# Side-chain replacements in an antibody Fv against a putative Se/S carrier protein

A loop aspartate, met by polar side chains from the antibody's heavy chain, marked the modelled site on the target, a putative Se/S carrier protein-like domain-containing protein from Bacillota. All structures and binding effects described here were computed, not measured.

Target sequence: MRAKRPYIVLSFRTTVEAMAWEKHCEAERIPGRLIPLPRELSAGCGLAWRMPPEDWQLWQSRIDPAAYDAAAVVEQ

Starting Fv: VH: QVQLVQSGAEVKKPGSSVKVSCKASGGTSTNYYISWVRQAPGQGLEYLGWINPKKDRTKYNEKFKGRVTITADKSTSTAYMELSSLRSEDTAVYYCARKDWDPYDDDDLPEYWGQGTMVTVSS VL: DVVMTQSPLSLPVTLGQPASISCRSSQSLLPEYIFAYIYWFQQRPGQSPRRLIYKGSNRDSGVPDRFSGSGSGTDFTLKISRVEAEDVGVYYCMQHLLNLRTFGQGTKLEIK

Modelled complex:
């Protein structure tokens, strides 16, 4: 049985915001990827951005809190 | 150096609303966060939420969902916090605080606090 | 929601002696990462809060080196090596792991 591990998951109000965030991360080399919104979360959009906790710690100063709706810890 | 000056004390009746202002001077950044925190008499600090005026984005403490509205006027460098449906337990000093955001600064930037605004809710 | 729990809530200290304030986070999923998101604030009587320690152990500008922050897992400590009269006030820990801050209840430091 595979053990889950915690991830930082960013949610968005709209698909446009989520896609803009992905394009921004690609341009700035910010780690992570879009995933389907986890069932544990509620948001206006079915896409979310997932990052390992180590990347969140290293890159959070480069991540503008105003660019996403909410951040949460989700086990996956 | 950023200075934050808040509006004066207010006395309100239950069921009404209050709007507190927070005017900034001296800041050079266009990307910054204005947070609102309150402190009931003899009690600790309680976070209400924040606004980023450049992005016109807000976040609220879920405890206050539906009662708190945070806005900003960039032309006057002033942020506002409005609390509706006031109750006696909303009696508190309300503070604004500002922190600039810069993706290339590897040190945490300074945080500036307003002087506080006493809001008293009594019948 | 992440709850921050402080102890003691009242801390009388003899001038010149050390003081230690504890803070615990309810966030249990990321114990090895939480310390980087812990902050300490000081509120002197009649004043607005002031940030003392950011990102676990970093002193803010103008904060004396007698203040230090440390932590392991979900447990964090603010230490004052030699308490001075100007240190009277209430001390808060705060976490900012995600997009909203939560504060501990505060610890009132007094000179006895």
């Amino acid at each position: 049985m595979r053990a889950k591990r915690p991830y930082i998951v960013l949610s968005f109000r709209t698909t446009v915001e989520a896609m803009a965030w992905e394009k921004h991360c690609e341009a700035e080399r910010i780690p992570g990827r879009l995933i389907p919104l986890p069932r544990e979360l509620s948001a206006g959009c079915g896409l979310a951005w997932r990052m390992p906790p180590e990347d969140w710690q290293l890159w959070q100063s480069r991540i503008d809190p105003a660019a996403y709706d909410a951040a949460a810890v989700v086990e996956q | 150096q950023v200075q934050l000056v808040q509006s004066g004390a207010e006395v309100k009746k239950p069921g009404s609303s209050v709007k507190v202002s927070c005017k900034a001077s001296g800041g050079t950044s266009t990307n910054y966060y204005i947070s609102w925190v309150r402190q009931a008499p003899g009690q600790g600090l309680e976070y209400l939420g924040w606004i980023n005026p450049k992005k016109d984005r807000t976040k609220y403490n879920e405890k206050f969902k539906g009662r708190v509205t945070i806005t900003a006027d960039k032309s006057t460098s002033t942020a506002y916090m409005e609390l509706s449906s006031l109750r006696s337990e909303d009696t508190a000093v309300y503070y604004c605080a500002r922190k600039d955001w810069d993706p290339y600064d590897d040190d945490d930037l300074p945080e500036y606090w307003g002087q506080g605004t006493m809001v008293t809710v009594s019948s | 929601d992440v709850v921050m729990t402080q102890s003691p809530l009242s801390l009388p200290v003899t001038l010149g002696q050390p003081a230690s304030i504890s803070c615990r986070s309810s966030q249990s999923l990321l114990p090895e990462y939480i310390f980087a998101y812990i902050y300490w604030f000081q509120q002197r009587p009649g004043q607005s809060p002031r940030r003392l320690i950011y990102k676990g152990s970093n002193r803010d500008s103008g904060v004396p080196d007698r203040f230090s922050g440390s932590g392991s897992g979900t447990d964090f400590t603010l230490k004052i090596s030699r308490v001075e009269a100007e240190d009277v006030g209430v001390y808060y820990c705060m976490q900012h792991l995600l997009n909203l801050r939560t504060f501990g209840q505060g610890t009132k430091l007094e000179i006895k």

Numbering runs sequentially along each chain, and antibody residues are labelled heavy or light. Each candidate was compared with the parent sequence, meaning the best design at that point.

## Heavy Tyr33Val and Arg57Ile

Heavy Tyr33Val and Arg57Ile together produced far looser predicted binding than the parent sequence. In CDR-H1, the tyrosine had hydrogen-bonded to target Asp64 and the Ala66 backbone, while the CDR-H2 arginine had formed a salt bridge with target Glu17. Aliphatic side chains can supply neither interaction, but no reliable pose emerged and the two effects could not be separated.

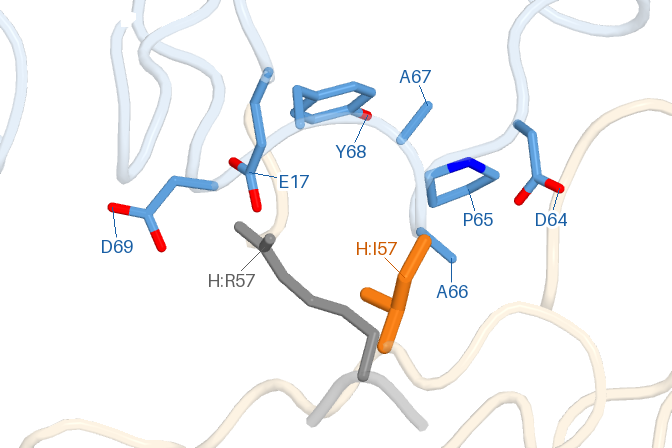
Heavy Arg57Ile overlaid on the parent pose, with the old side chain gray, the new one orange and target residues, including Glu17, Ala66 and Tyr68, blue. Here and below, any dashes link polar atoms that lie close in one sampled model; only those that persist from model to model count as bonds in the text.

## Light Leu29Tyr and Tyr37Ser

When light Leu29Tyr and Tyr37Ser were made in CDR-L1, predicted recognition was essentially unaltered. The new tyrosine kept target Val73 but lost Glu75, and the short serine gave up the packing against target Gln60. The parent sequence was retained.

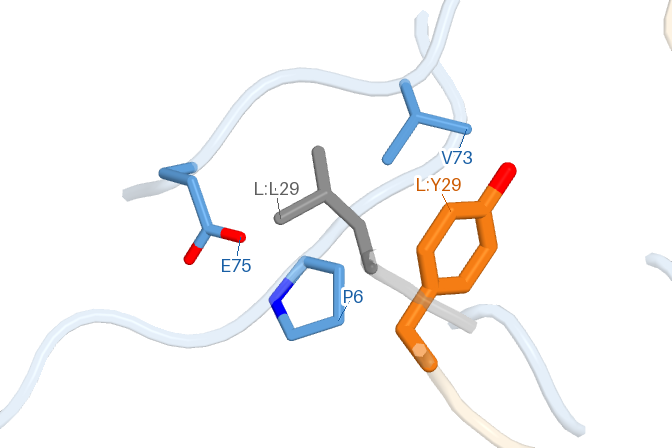
Light Leu29Tyr with target Pro6, Val73 and Glu75.

## Light Tyr33Val and Asn99Lys

With light Tyr33Val and Asn99Lys, predicted binding weakened sharply. The CDR-L1 tyrosine had rested against target Pro53 and hydrogen-bonded to Glu54, and the CDR-L3 asparagine had touched target Tyr68. The complex could not be modelled with confidence, leaving the responsible replacement unidentified.

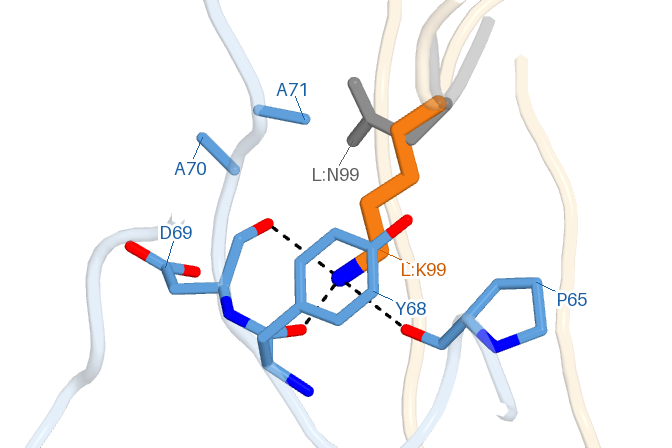
Light Asn99Lys with target Pro65, Tyr68 and Asp69.

## Light Leu29Phe

The light Leu29Phe candidate looked neutral in the predictions and was not kept. Like tyrosine, phenylalanine contacted target Val73 but not Glu75, suggesting that a ring offered no advantage here.

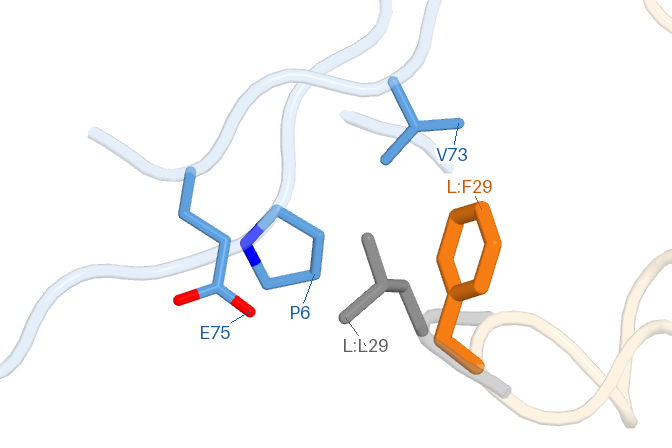
Light Leu29Phe with target Pro6, Val73 and Glu75.

## Heavy Lys55Leu

Heavy Lys55Leu gave predicted binding comparable to that of the parent sequence, which stayed in place. Leucine preserved the CDR-H2 contact with target Ala66 but removed the salt bridge to Asp64. That charge pair apparently contributed little net benefit.

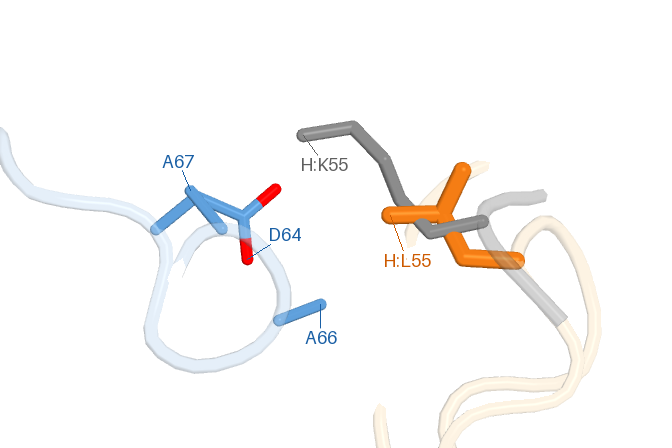
Heavy Lys55Leu with target Asp64, Ala66 and Ala67.

## Heavy Tyr104Phe and light Leu30Glu

When heavy Tyr104Phe and light Leu30Glu were combined, predicted recognition deteriorated. The CDR-H3 tyrosine had only grazed target Arg62, whereas the CDR-L1 leucine had covered target Pro6, Pro53 and Val73. A carboxylate on that nonpolar patch was a plausible cause, although it was not tested alone and no dependable pose resulted.

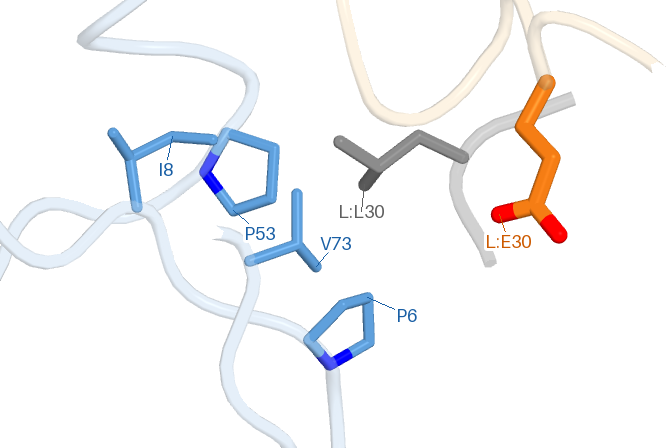
Light Leu30Glu with target Pro6, Ile8, Pro53 and Val73.

## Light Leu29Lys and Tyr37Phe

With light Leu29Lys and Tyr37Phe, predicted binding improved, and both were carried forward. The lysine stayed against target Val73, while the phenylalanine extended the old tyrosine's contact with target Gln60 to include Trp56 and Gln57. Broader packing on this helix may have helped, but this candidate could not apportion the gain.

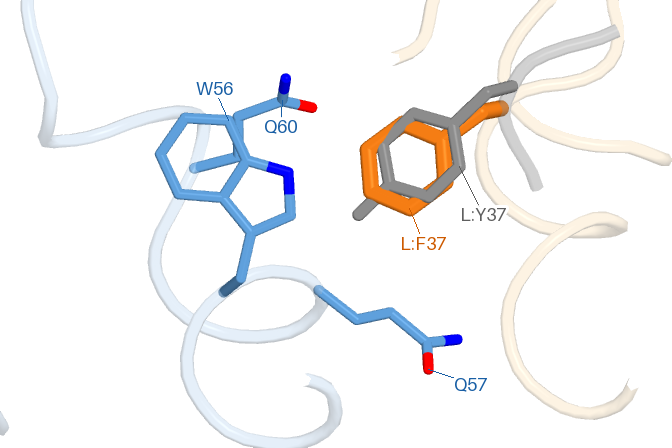
Light Tyr37Phe with target Trp56, Gln57 and Gln60.

## Heavy Arg57Trp and light Phe37Thr

The candidate bearing heavy Arg57Trp and light Phe37Thr looked like a large step backward in the predictions, and its pose was uncertain. Tryptophan cannot reproduce the arginine's salt bridge to target Glu17, and threonine lacks the ring that had lain against target Trp56, Gln57 and Gln60. Either loss could have contributed.

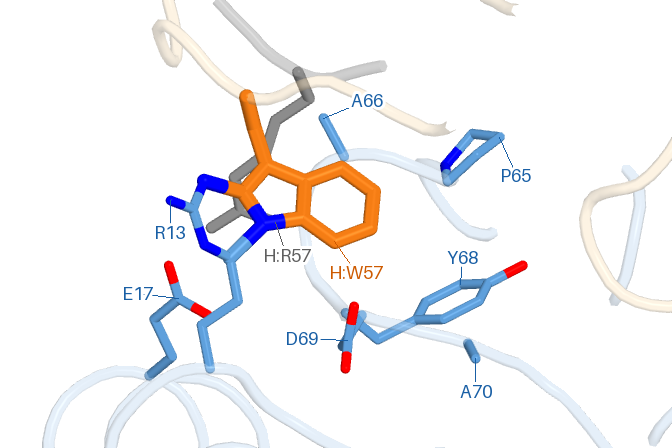
Heavy Arg57Trp with target Arg13, Glu17, Ala66 and Tyr68.

## Light His96Asn

Light His96Asn in CDR-L3 produced much tighter predicted binding than the parent sequence and was adopted. Histidine had scarcely reached target Gln60. The asparagine hydrogen-bonded to it through the backbone, and light Asn99 gained a bond to the same residue. The smaller side chain may therefore have acted indirectly, letting the loop settle against the helix.

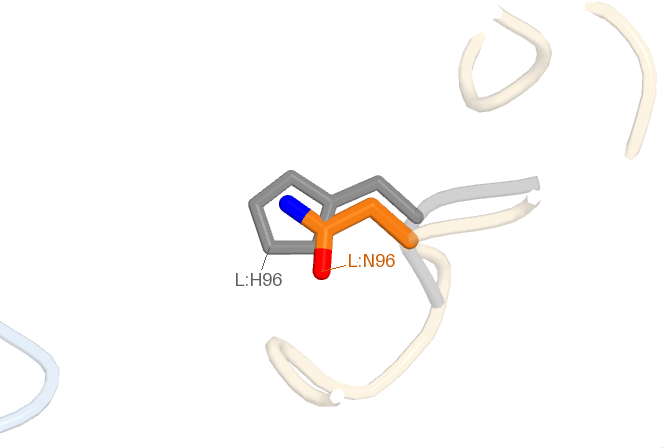
Light His96Asn in close-up, with no target residue near enough to be drawn.

## Light Phe37Tyr

When light Phe37Tyr restored the original residue, predicted recognition deteriorated, so phenylalanine stayed. Tyrosine kept the packing against target Trp56, Gln57 and Gln60 and even added a hydrogen bond to the Gln57 backbone. The contacts thus did not explain the result, though stripping water from the hydroxyl may have been costly.

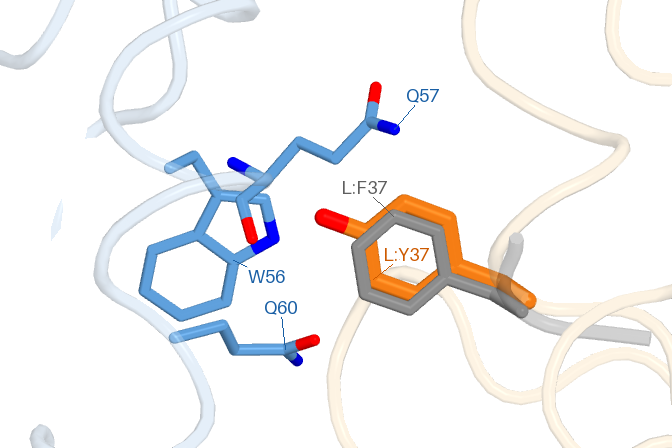
Light Phe37Tyr with target Trp56, Gln57 and Gln60.

## Heavy Arg57Asp

With heavy Arg57Asp, predicted binding weakened greatly, and no trustworthy pose remained. The arginine had paired with target Glu17 and packed against Ala66 and Arg13, despite the latter's positive charge. Aspartate is shorter and would be expected to repel Glu17. A need for reach and positive charge would also fit the earlier isoleucine and tryptophan candidates.

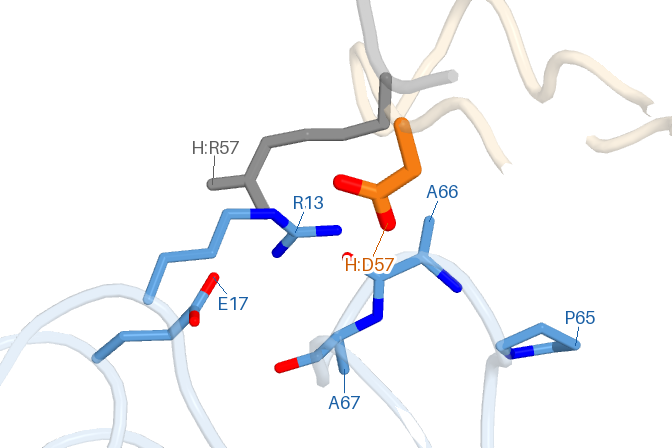
Heavy Arg57Asp overlaid on the parent pose, with target Arg13, Glu17 and Ala66.

## Light Lys29Arg

The light Lys29Arg candidate looked level with the parent sequence in the predictions, and lysine was retained. In this parent, lysine touched target Val73 and Glu75. Arginine lost the Glu75 contact but hydrogen-bonded to the Val73 backbone, seemingly an even exchange.

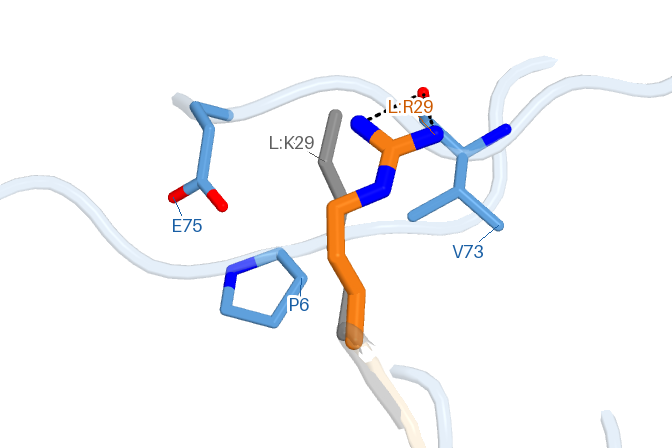
Light Lys29Arg with target Pro6, Val73 and Glu75.

## Light Asn96Glu and Leu98Asn

Light Asn96Glu and Leu98Asn produced far looser predicted binding than the parent sequence. The old asparagine had bonded through its backbone to target Gln60, and the leucine had lain along the target strand at Ala71, Ala72 and Val73. Added charge or lost hydrophobic packing may have unsettled CDR-L3, but the new pose was too uncertain to interpret.

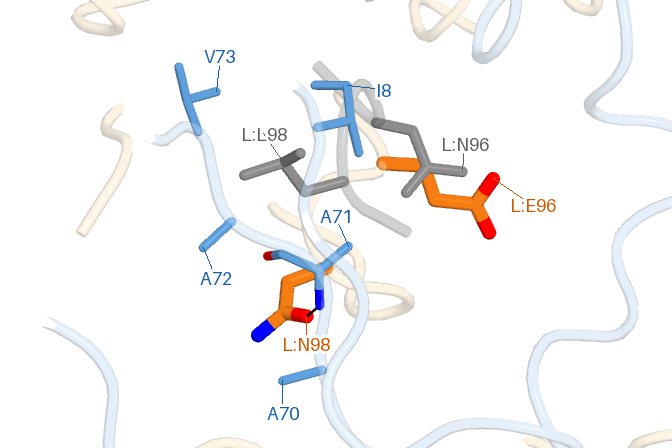
Light Leu98Asn and Asn96Glu with target Ile8, Ala71, Ala72 and Val73.

## Light Tyr33Phe

When light Tyr33Phe was made, predicted recognition continued about unchanged, and tyrosine was kept. The ring still packed against target Pro53, Glu54 and Gln57, so the lost hydrogen bond to Glu54 appeared dispensable.

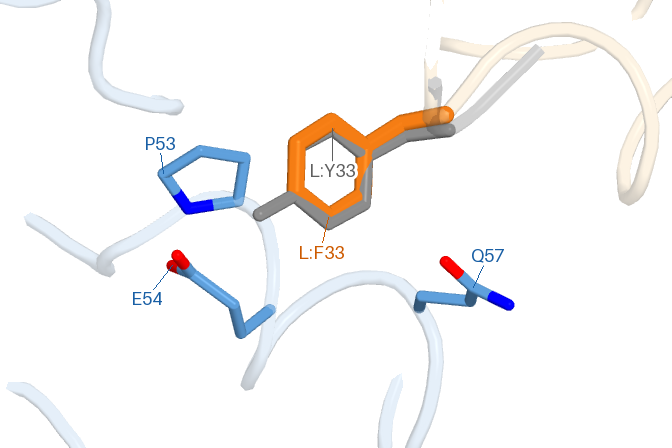
Light Tyr33Phe with target Pro53, Glu54 and Gln57.

## Light Leu97Asp

With light Leu97Asp, predicted binding fell steeply. The leucine's backbone had hydrogen-bonded to target Trp56, whereas aspartate made no stable contact, and light Asn99 lost its bond to target Gln60. The side chain probably helped to position CDR-L3, even though its contact ran through the backbone.

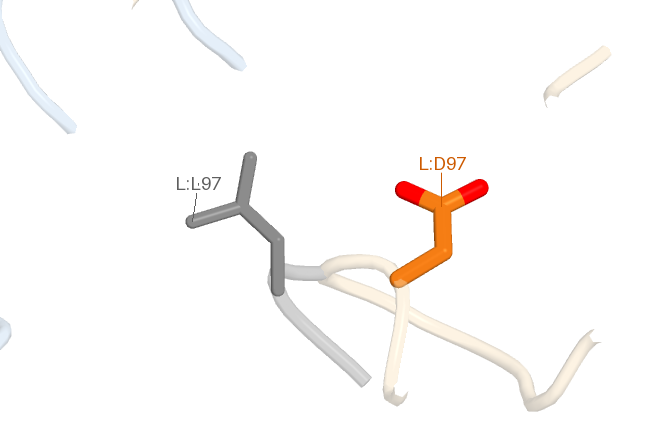
Light Leu97Asp, with the parent overlaid on the new pose and no target residue near enough to be drawn.

## Light Leu30Lys

The light Leu30Lys candidate looked like a major setback in the predictions. Lysine kept target Pro6 and Pro53 but lost Val73 and brought its positive charge near target Arg5. Together with the earlier glutamate candidate, this suggested that the patch suited neither charge.

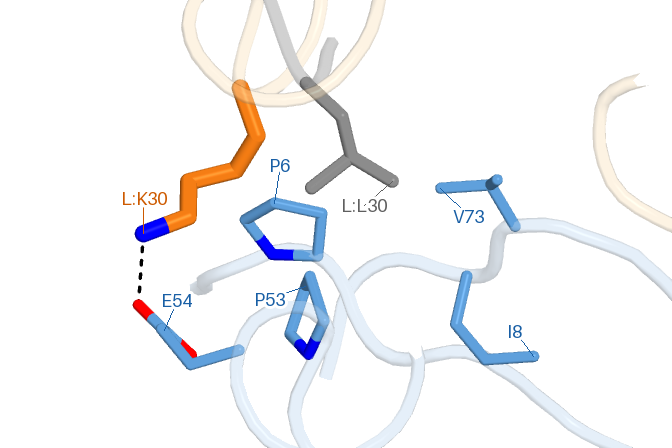
Light Leu30Lys with target Pro6, Pro53 and Val73.

## Heavy Trp101Val

Heavy Trp101Val in CDR-H3 produced looser predicted binding than the parent sequence. Tryptophan had lain against target Arg62 and Asp64, while valine held no lasting contact, presumably for lack of reach. Heavy Tyr33 also lost its bond to the target Ala66 backbone.

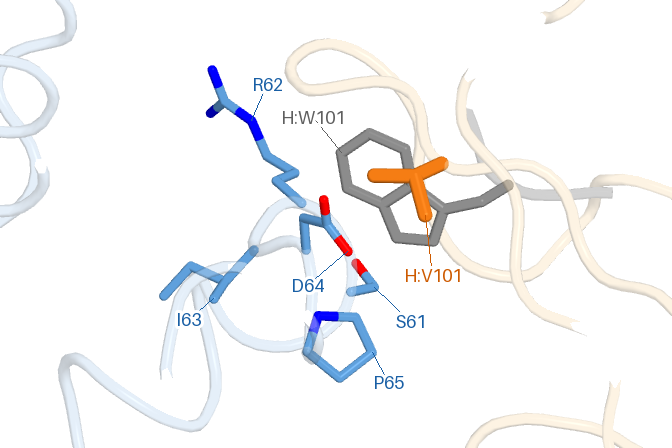
Heavy Trp101Val with target Arg62, Ile63, Asp64 and Pro65.

## Heavy Trp101Phe

When heavy Trp101Phe was made, predicted recognition improved, and the replacement was adopted. Phenylalanine kept target Arg62 and Asp64 and added Ile63 and Pro65, suggesting that a compact ring fitted this stretch better than either indole or valine. Light Lys55 gained a hydrogen bond to target Ser61, but had also done so with valine.

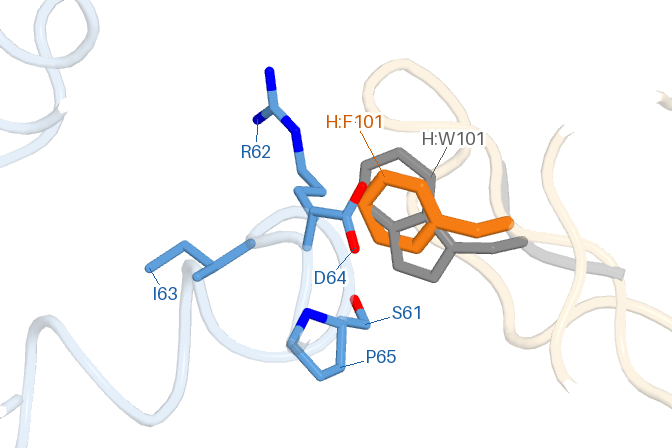
Heavy Trp101Phe with target Arg62, Ile63, Asp64 and Pro65.

## The resulting design and the target's preferences

The best design combined light Leu29Lys, Tyr37Phe and His96Asn with heavy Trp101Phe, and was predicted to bind far better than the starting Fv.

Final Fv: VH: QVQLVQSGAEVKKPGSSVKVSCKASGGTSTNYYISWVRQAPGQGLEYLGWINPKKDRTKYNEKFKGRVTITADKSTSTAYMELSSLRSEDTAVYYCARKDFDPYDDDDLPEYWGQGTMVTVSS VL: DVVMTQSPLSLPVTLGQPASISCRSSQSKLPEYIFAFIYWFQQRPGQSPRRLIYKGSNRDSGVPDRFSGSGSGTDFTLKISRVEAEDVGVYYCMQNLLNLRTFGQGTKLEIK

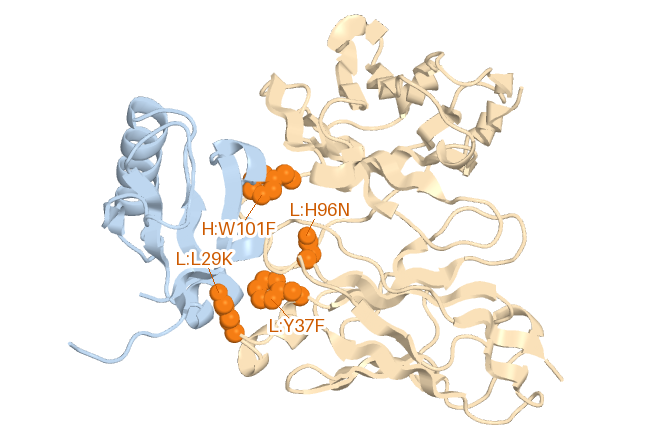
The whole final complex, with the target pale blue, the binder pale orange and side chains that differ from the start as orange spheres.

On the heavy chain, the predictions favored arginine at position 57, facing target Glu17, and phenylalanine at 101, against target Arg62 to Pro65. Heavy Asn31, Tyr33 and Trp50 completed the modelled contacts around target Asp64 to Ala66, although none was tested alone.

On the light chain, they favored leucine at 30 on the nonpolar patch, phenylalanine over tyrosine at 37 against the helix, and asparagine at 96 with leucine at 97, where the backbone bonded to target Gln60 and Trp56. Light Leu98 packed along the strand and light Asn99 supplied hydrogen bonds, but each was replaced only alongside another residue. Light 29 tolerated varied side chains, light 33 accepted tyrosine or phenylalanine, and heavy 55 did not need its charge.

The predictions argued against charge at light 30, aspartate at light 97 or heavy 57, and a small side chain at heavy 101. Overall, they favored well-fitted nonpolar packing and a closely seated CDR-L3, while an extra hydrogen bond did not by itself ensure a gain.